Designing a nanobody against tRNA 2-thiouridine synthesizing protein A

The target is tRNA 2-thiouridine synthesizing protein A from Thiomicrospira, with this sequence: MPPDQPHTLDLRGLKCPMPVIKTQQAARQLNHDCIMEVWVTDPAAERDLASWCRINKHQLLSVSPHDADKPQTSPQSWKIQLKLRQNNPTQHG

The binder starts as this 115-residue nanobody: QVQLVESGGALVQPGGSLRLSCAASGFTVSENSMRWYRQAPGKEREWVAGMTAFEGVPSYEDSVKGRFTISRDDARNTVYLQMNSLKPEDTAVYYCNVYLREQYWGQGTQVTVSS

Structure prediction before any mutation:
């Protein structure tokens, strides 16, 4: 069986508040704990996602530069890994 | 007013250790993503390490992973970079960085690793 893959969300080019909104929308479609990897370029996005994780009791796992933008990046691209902690399986309402 | 003041840079021999400090004022370190960059002569400024807002999760550039440790002291509003097993290629000016409504940088602190 293939290993579990993180759910990847490409939000590069989006400005505050769109990266958080899109991340929240994607998280609502997932019914279980999982890892989500989010790609962003807005310099405010990491702090916003960190706050969103804190409020929703998710876990921010890592933040690192996106490899494709490495040596002369402007704007800087970032990979952000989150652990979603889904504590309400009411999925179907 | 936002200020970042780096200190602790020095001349050290290969294999040595240094701890850099970044004293911050005008904002709360623990509520923001704090980053270290470095710039070697003739090269672009490059990211070295970062620490996330709130939980303070560290991340590192591959070449320093296992040798450098970012940390913070929330009571002193200060970020640190502990650098162990220093190599000549770590020679650079090290900068502390935060984004609030724009990018802010300290003045830099020189680290030189040489025999």
């Amino acid at each position: 069986m293939p290993p579990d893959q993180p759910h990847t969300l490409d939000l590069r080019g989006l400005k505050c508040p769109m990266p958080v909104i899109k991340t929240q929308q994607a998280a609502r479609q997932l019914n279980h704990d999982c890892i989500m990897e989010v790609w962003v370029t807005d310099p405010a996005a990491e702090r916003d996602l960190a706050s969103w994780c804190r409020i929703n009791k998710h876990q921010l796992l890592s933040v690192s530069p996106h490899d494709a933008d490495k040596p002369q990046t402007s704007p800087q691209s970032w990979k952000i890994q989150l652990k979603l902690r889904q504590n309400n399986p009411t999925q179907h309402g | 007013q936002v200020q970042l003041v780096e200190s602790g840079g020095a001349l050290v021999q290969p294999g040595g250790s240094l701890r850099l400090s970044c004293a911050a004022s005008g904002f709360t370190v623990s509520e923001n993503s704090m980053r270290w960059y470095r710039q070697a002569p003739g090269k672009e400024r490059e990211w070295v390490a970062g620490m996330t807002a709130f939980e303070g999760v560290p991340s590192y550039e591959d070449s320093v992973k296992g040798r450098f440790t970012i940390s913070r002291d929330d009571a002193r509003n200060t970020v640190y970079l502990q650098m162990n097993s220093l190599k000549p290629e770590d020679t650079a000016v090290y900068y502390c960085n935060v984004y609030l409504r724009e990018q802010y940088w300290g003045q830099g602190t020189q680290v030189t690793v040489s025999s």

The target's site includes a helix bearing Pro43, Glu46, Arg47, Ala50 and Arg54, strand residues Leu60 to Pro65 and Trp78, and nearby loops. Numbering is sequential along each chain and follows no antibody scheme. None of these binders has been made or tested, so all structures and outcomes are predictions. Each variant changes the template, meaning the best nanobody so far.

Is the variant with asparagine 32 to tyrosine and threonine 52 to leucine a stronger binder than the template? No, it is predicted to be far weaker. In the template, CDR1's Asn32 hydrogen-bonds to target Arg47, and CDR2's Thr52 rests against target Leu60 and Val63. The variant has no reliable pose, perhaps because the larger side chains do not fit.

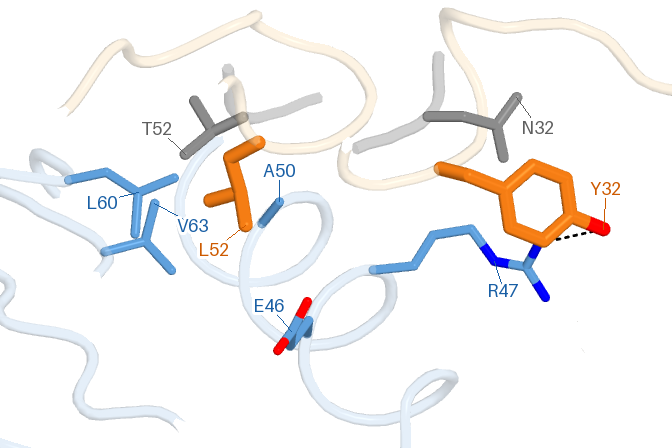
Asparagine 32 to tyrosine and threonine 52 to leucine, with old side chains gray, new ones orange, and target residues including Arg47 and Leu60 blue. Dashes in these pictures mark polar contacts in a single prediction; some don't hold up in repeat predictions, and the text doesn't count them.

Should we expect threonine 52 to isoleucine and phenylalanine 54 to threonine to leave binding intact, or alter it? They alter predicted binding for the worse. CDR2's Phe54 normally covers target Ala50, Ser51 and Arg54, a patch threonine may be too short to span. The variant's placement is too uncertain to tell.

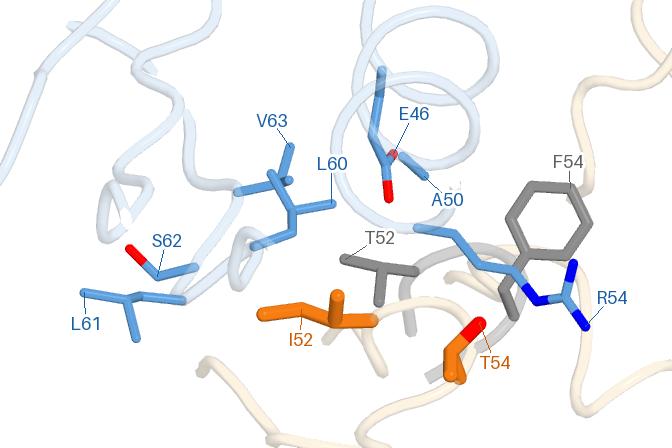
Threonine 52 to isoleucine and phenylalanine 54 to threonine, near target Ala50, Arg54 and Leu60.

Do asparagine 32 to threonine and serine 59 to asparagine weaken or strengthen binding? They weaken it in the model, leaving no dependable pose. Both replace hydrogen-bonding residues: Asn32 reaches target Arg47, and CDR2's Ser59 reaches the backbone of target Val63. Such bonds depend on distance and angle, so staying polar may not suffice.

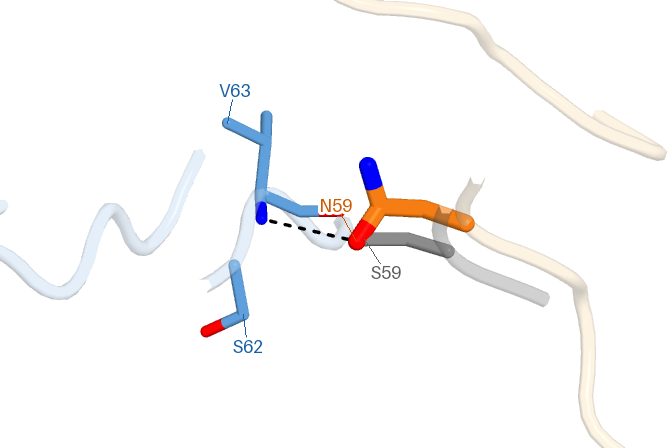
Serine 59 to asparagine, beside target Ser62 and Val63.

Does the variant with serine 33 to asparagine and phenylalanine 54 to tryptophan bind more strongly than the template? No, the prediction is about equivalent, and the template stays. In CDR1, Asn33 trades serine's hydrogen bond to target Glu46 for glancing contacts. Trp54 keeps only target Arg54 of phenylalanine's partners, and binder Glu31 loses its backbone hydrogen bond to target Arg47. These losses do not explain the steady result.

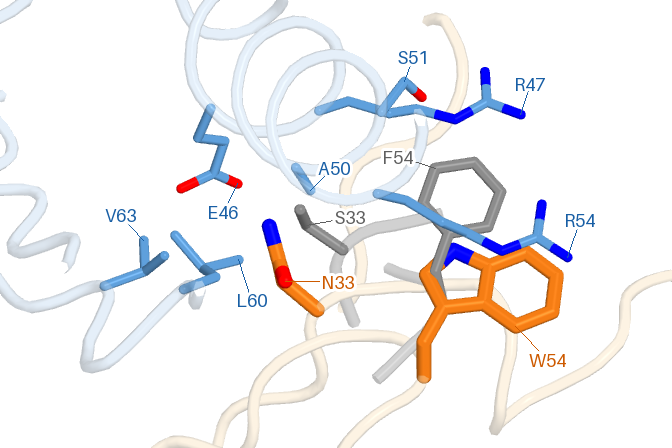
Serine 33 to asparagine and phenylalanine 54 to tryptophan, near target Glu46, Arg47 and Arg54.

Will alanine 53 to aspartate and glutamate 55 to lysine leave binding intact? No, computed binding is much worse, with no trustworthy pose. In CDR2, Ala53 grazes target Glu46, Arg47 and Ala50, while Glu55 grazes target His58. Repulsion is plausible, with aspartate near the target's Glu46 and lysine near its Arg54.

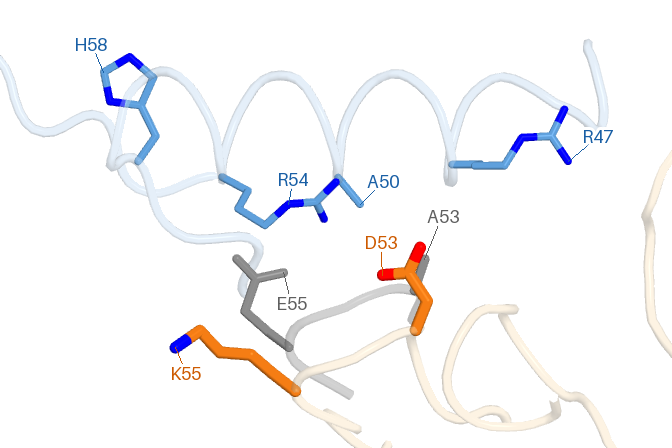
Alanine 53 to aspartate and glutamate 55 to lysine, near target Arg47, Arg54 and His58.

Do threonine 52 to serine and alanine 53 to proline weaken or strengthen binding? They greatly strengthen predicted binding, and this variant becomes the template. Pro53 nestles against target Glu46, Arg47 and Ala50, which alanine only brushes. Ser52 keeps target Leu60 but gives up Val63, and binder Val57 gains contact with that leucine. Proline may fill a gap and stiffen CDR2, though neither change is tested alone.

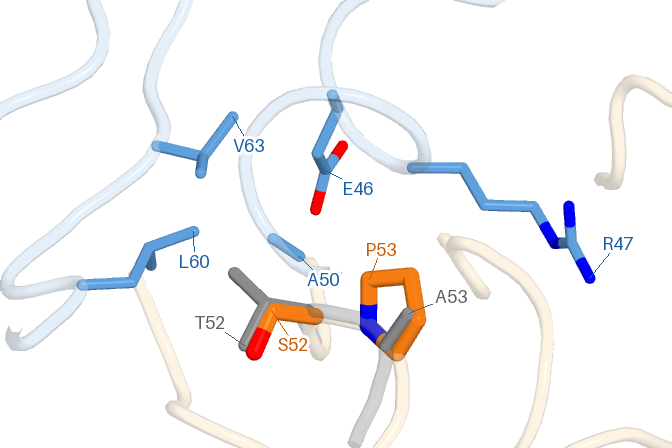
Threonine 52 to serine and alanine 53 to proline, near target Glu46, Arg47, Ala50 and Leu60.

Is the variant with phenylalanine 54 to tyrosine and tyrosine 99 to serine a stronger binder? No, it is modelled as far weaker. Tyr54 keeps phenylalanine's contacts. In CDR3, Tyr99 lies against target Pro43 and Ala44, whereas Ser99 reaches only Pro43. Losing that ring may be costly, but the added hydroxyl at 54 could also contribute.

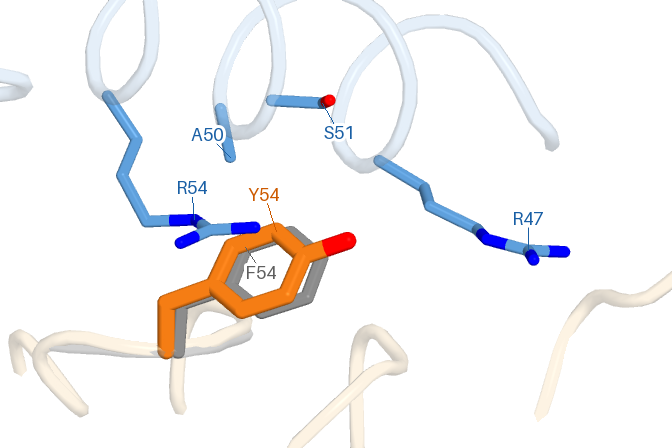
Phenylalanine 54 to tyrosine, beside target Ala50, Ser51 and Arg54.

Should we expect phenylalanine 54 to leucine and tyrosine 99 to arginine to alter binding? Yes, for the better by prediction, and both enter the template. Leu54 still covers target Ala50, Ser51 and Arg54, while Arg99 keeps target Pro43 and donates a hydrogen bond to the backbone of target Thr41. The pose shifts: binder Glu55 gains a salt bridge to target Arg54, and binder Pro53 loses target Ala50. The new polar links may account for the gain.

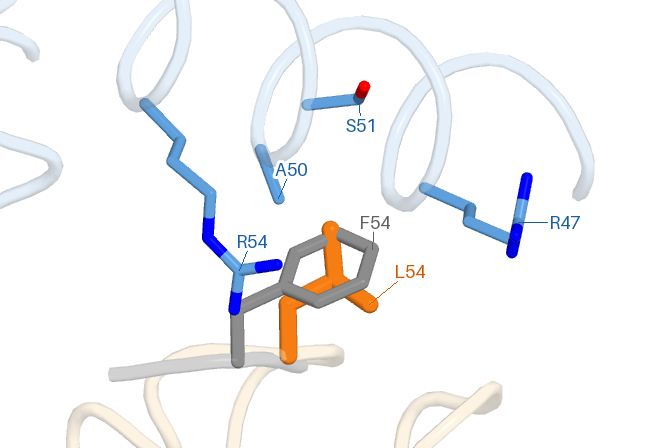
Phenylalanine 54 to leucine, beside target Ala50, Ser51 and Arg54.

Do leucine 54 to isoleucine and proline 58 to asparagine weaken or strengthen binding? They sharply weaken computed binding. Ile54 retains only target Ser51, Asn58 loses proline's faint touch on target Leu61, and binder Ser52 leaves target Leu60. Branching next to the backbone may fit poorly at 54, and removing proline may loosen CDR2.

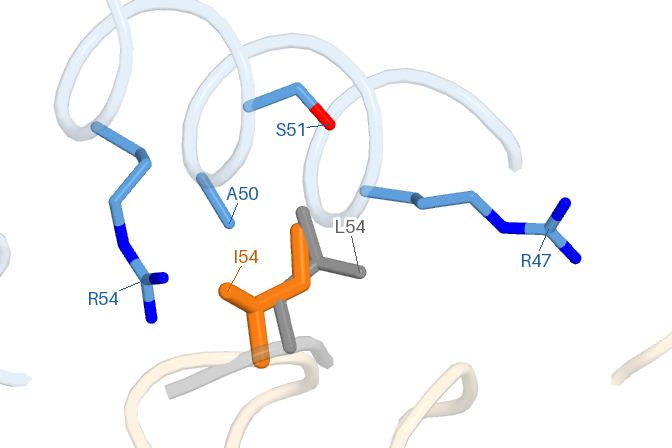
Leucine 54 to isoleucine, beside target Ala50, Ser51 and Arg54.

Is the variant with leucine 54 to valine and leucine 100 to asparagine stronger than the template? No, its expected binding is weaker. Val54 holds only target Ala50, while CDR3's residue 100 skims target Pro43 either way. The contacts suggest that valine covers too little of the helix.

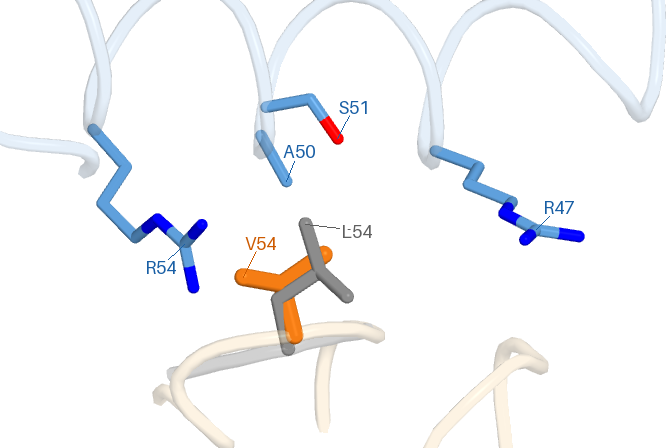
Leucine 54 to valine, beside target Ala50, Ser51 and Arg54.

Will valine 57 to proline and serine 59 to lysine preserve binding, or alter it? They make predicted binding far worse, and the pose is uncertain. The template's Val57 lies on target Leu60 and Leu61, near Ser59's bond to the same strand. Proline could distort this stretch of CDR2, and lysine is probably too long to replace serine.

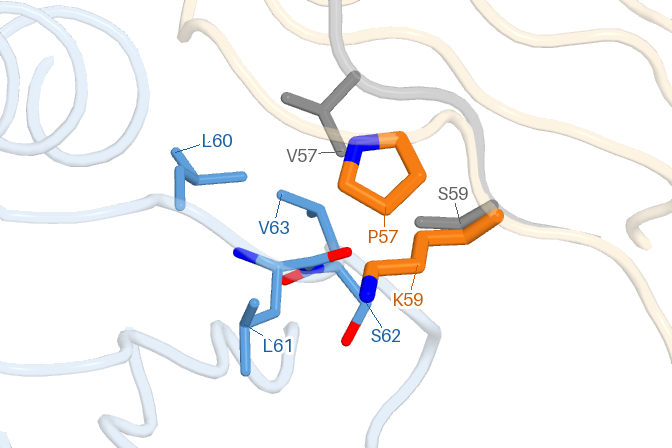
Valine 57 to proline and serine 59 to lysine, overlaid on the template's pose beside target Leu60 through Val63.

Do glutamate 31 to tryptophan and serine 59 to tryptophan weaken or strengthen binding? They weaken it greatly in the model, which cannot place the variant reliably. The template's Glu31, in CDR1, forms a salt bridge with target Arg47. Tryptophan cannot supply that charge, and at 59 it may crowd the target's backbone at Val63.

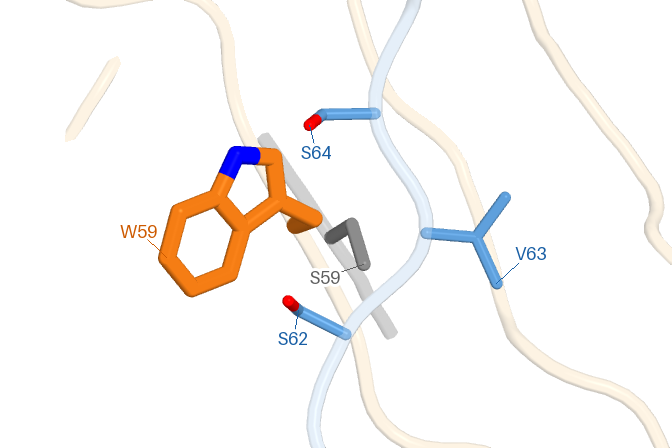
Serine 59 to tryptophan, beside target Ser62, Val63 and Ser64.

Does the variant with glutamate 55 to tyrosine and serine 59 to methionine bind more strongly? No, it is predicted to bind far more weakly, without a clear pose. It removes both the charge that pairs with target Arg54 and the hydroxyl that bonds to target Val63, and their effects cannot be separated here.

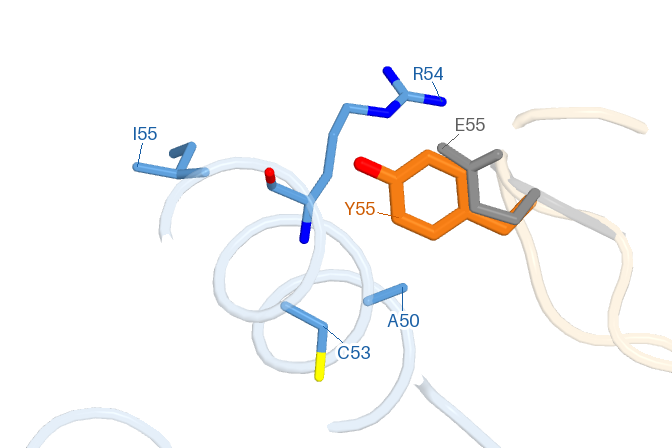
Glutamate 55 to tyrosine, overlaid on the template's pose near target Ala50, Cys53 and Arg54.

Should we expect leucine 54 to glutamine and leucine 100 to methionine to leave binding intact? No, modelled binding worsens. Gln54 merely brushes target Arg54, binder Ser52 loses target Leu60, and Met100 stays at the edge of target Pro43. A polar amide seems a poor substitute for leucine against the helix.

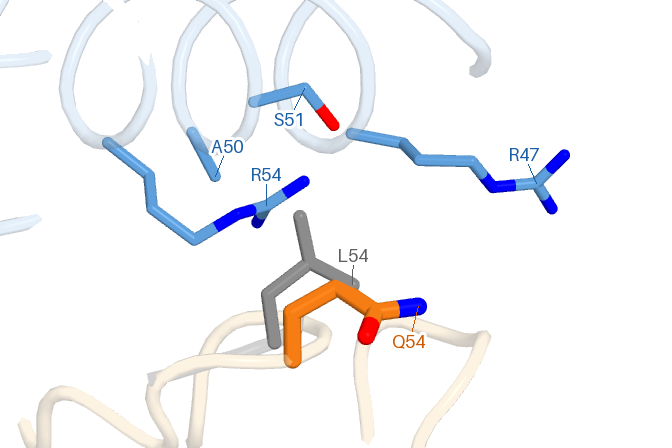
Leucine 54 to glutamine, beside target Ala50, Ser51 and Arg54.

Do serine 33 to threonine and glutamate 55 to glutamine weaken or strengthen binding? They strengthen predicted binding, and both join the template. Thr33 preserves the hydrogen bond to target Glu46. Gln55 gives up the salt bridge to target Arg54 but lies against target Ala50 and hydrogen-bonds to its backbone. Binder Pro53 regains that alanine and Arg99 gains a salt bridge to target Glu46, apparently outweighing Ser52's lost contact with target Leu60.

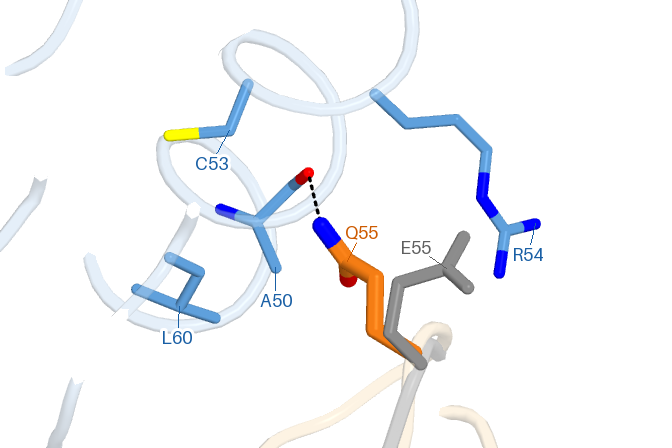
Glutamate 55 to glutamine, near target Ala50, Cys53 and Arg54.

Is the variant with glutamine 55 to leucine and arginine 99 to lysine a stronger binder? No, it is computed to be far weaker, with no reliable pose. Leucine cannot make glutamine's hydrogen bond to target Ala50. Lysine keeps the charge, but probably cannot match arginine's simultaneous links to target Glu46 and the backbone of target Thr41 and Gln76.

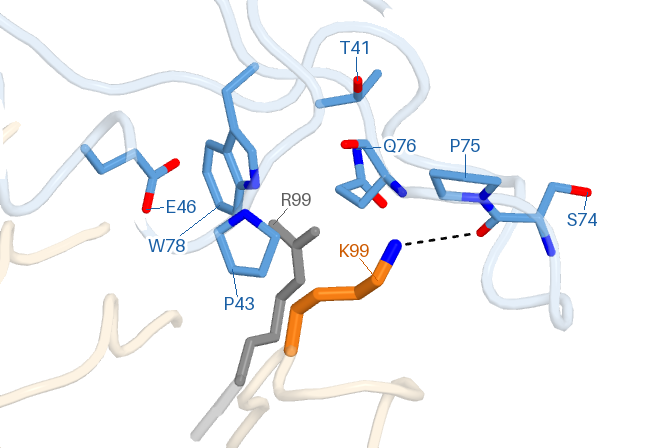
Arginine 99 to lysine, near target Thr41, Pro43, Glu46 and Gln76.

The best design carries serine 33 to threonine, threonine 52 to serine, alanine 53 to proline, phenylalanine 54 to leucine, glutamate 55 to glutamine and tyrosine 99 to arginine. It is predicted to bind far better than the start, through a confidently modelled interface: QVQLVESGGALVQPGGSLRLSCAASGFTVSENTMRWYRQAPGKEREWVAGMSPLQGVPSYEDSVKGRFTISRDDARNTVYLQMNSLKPEDTAVYYCNVRLREQYWGQGTQVTVSS

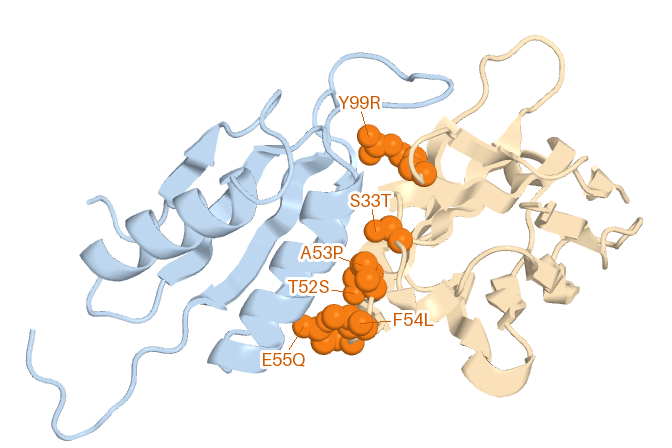
The final complex, with the target pale blue, the binder pale orange and the changed side chains as orange spheres.

The predictions favor a binder that surrounds target Glu46 with a small hydroxyl residue at 33 and arginines at 35 and 99. Along the helix, they favor proline at 53 with serine before it, leucine at 54 for nonpolar coverage, and glutamine at 55 to reach the target's backbone. Along the strand, they favor nonpolar Val57 and small, hydrogen-bonding Ser59, with framework Trp47 covering target Ser64, Pro65 and Trp78.

The predictions disfavor larger nonpolar residues at 52, threonine, valine, isoleucine or glutamine at 54, serine or lysine at 99, and every replacement tried for Asn32 or Ser59. Because the changes come in pairs, each single-position preference remains an inference.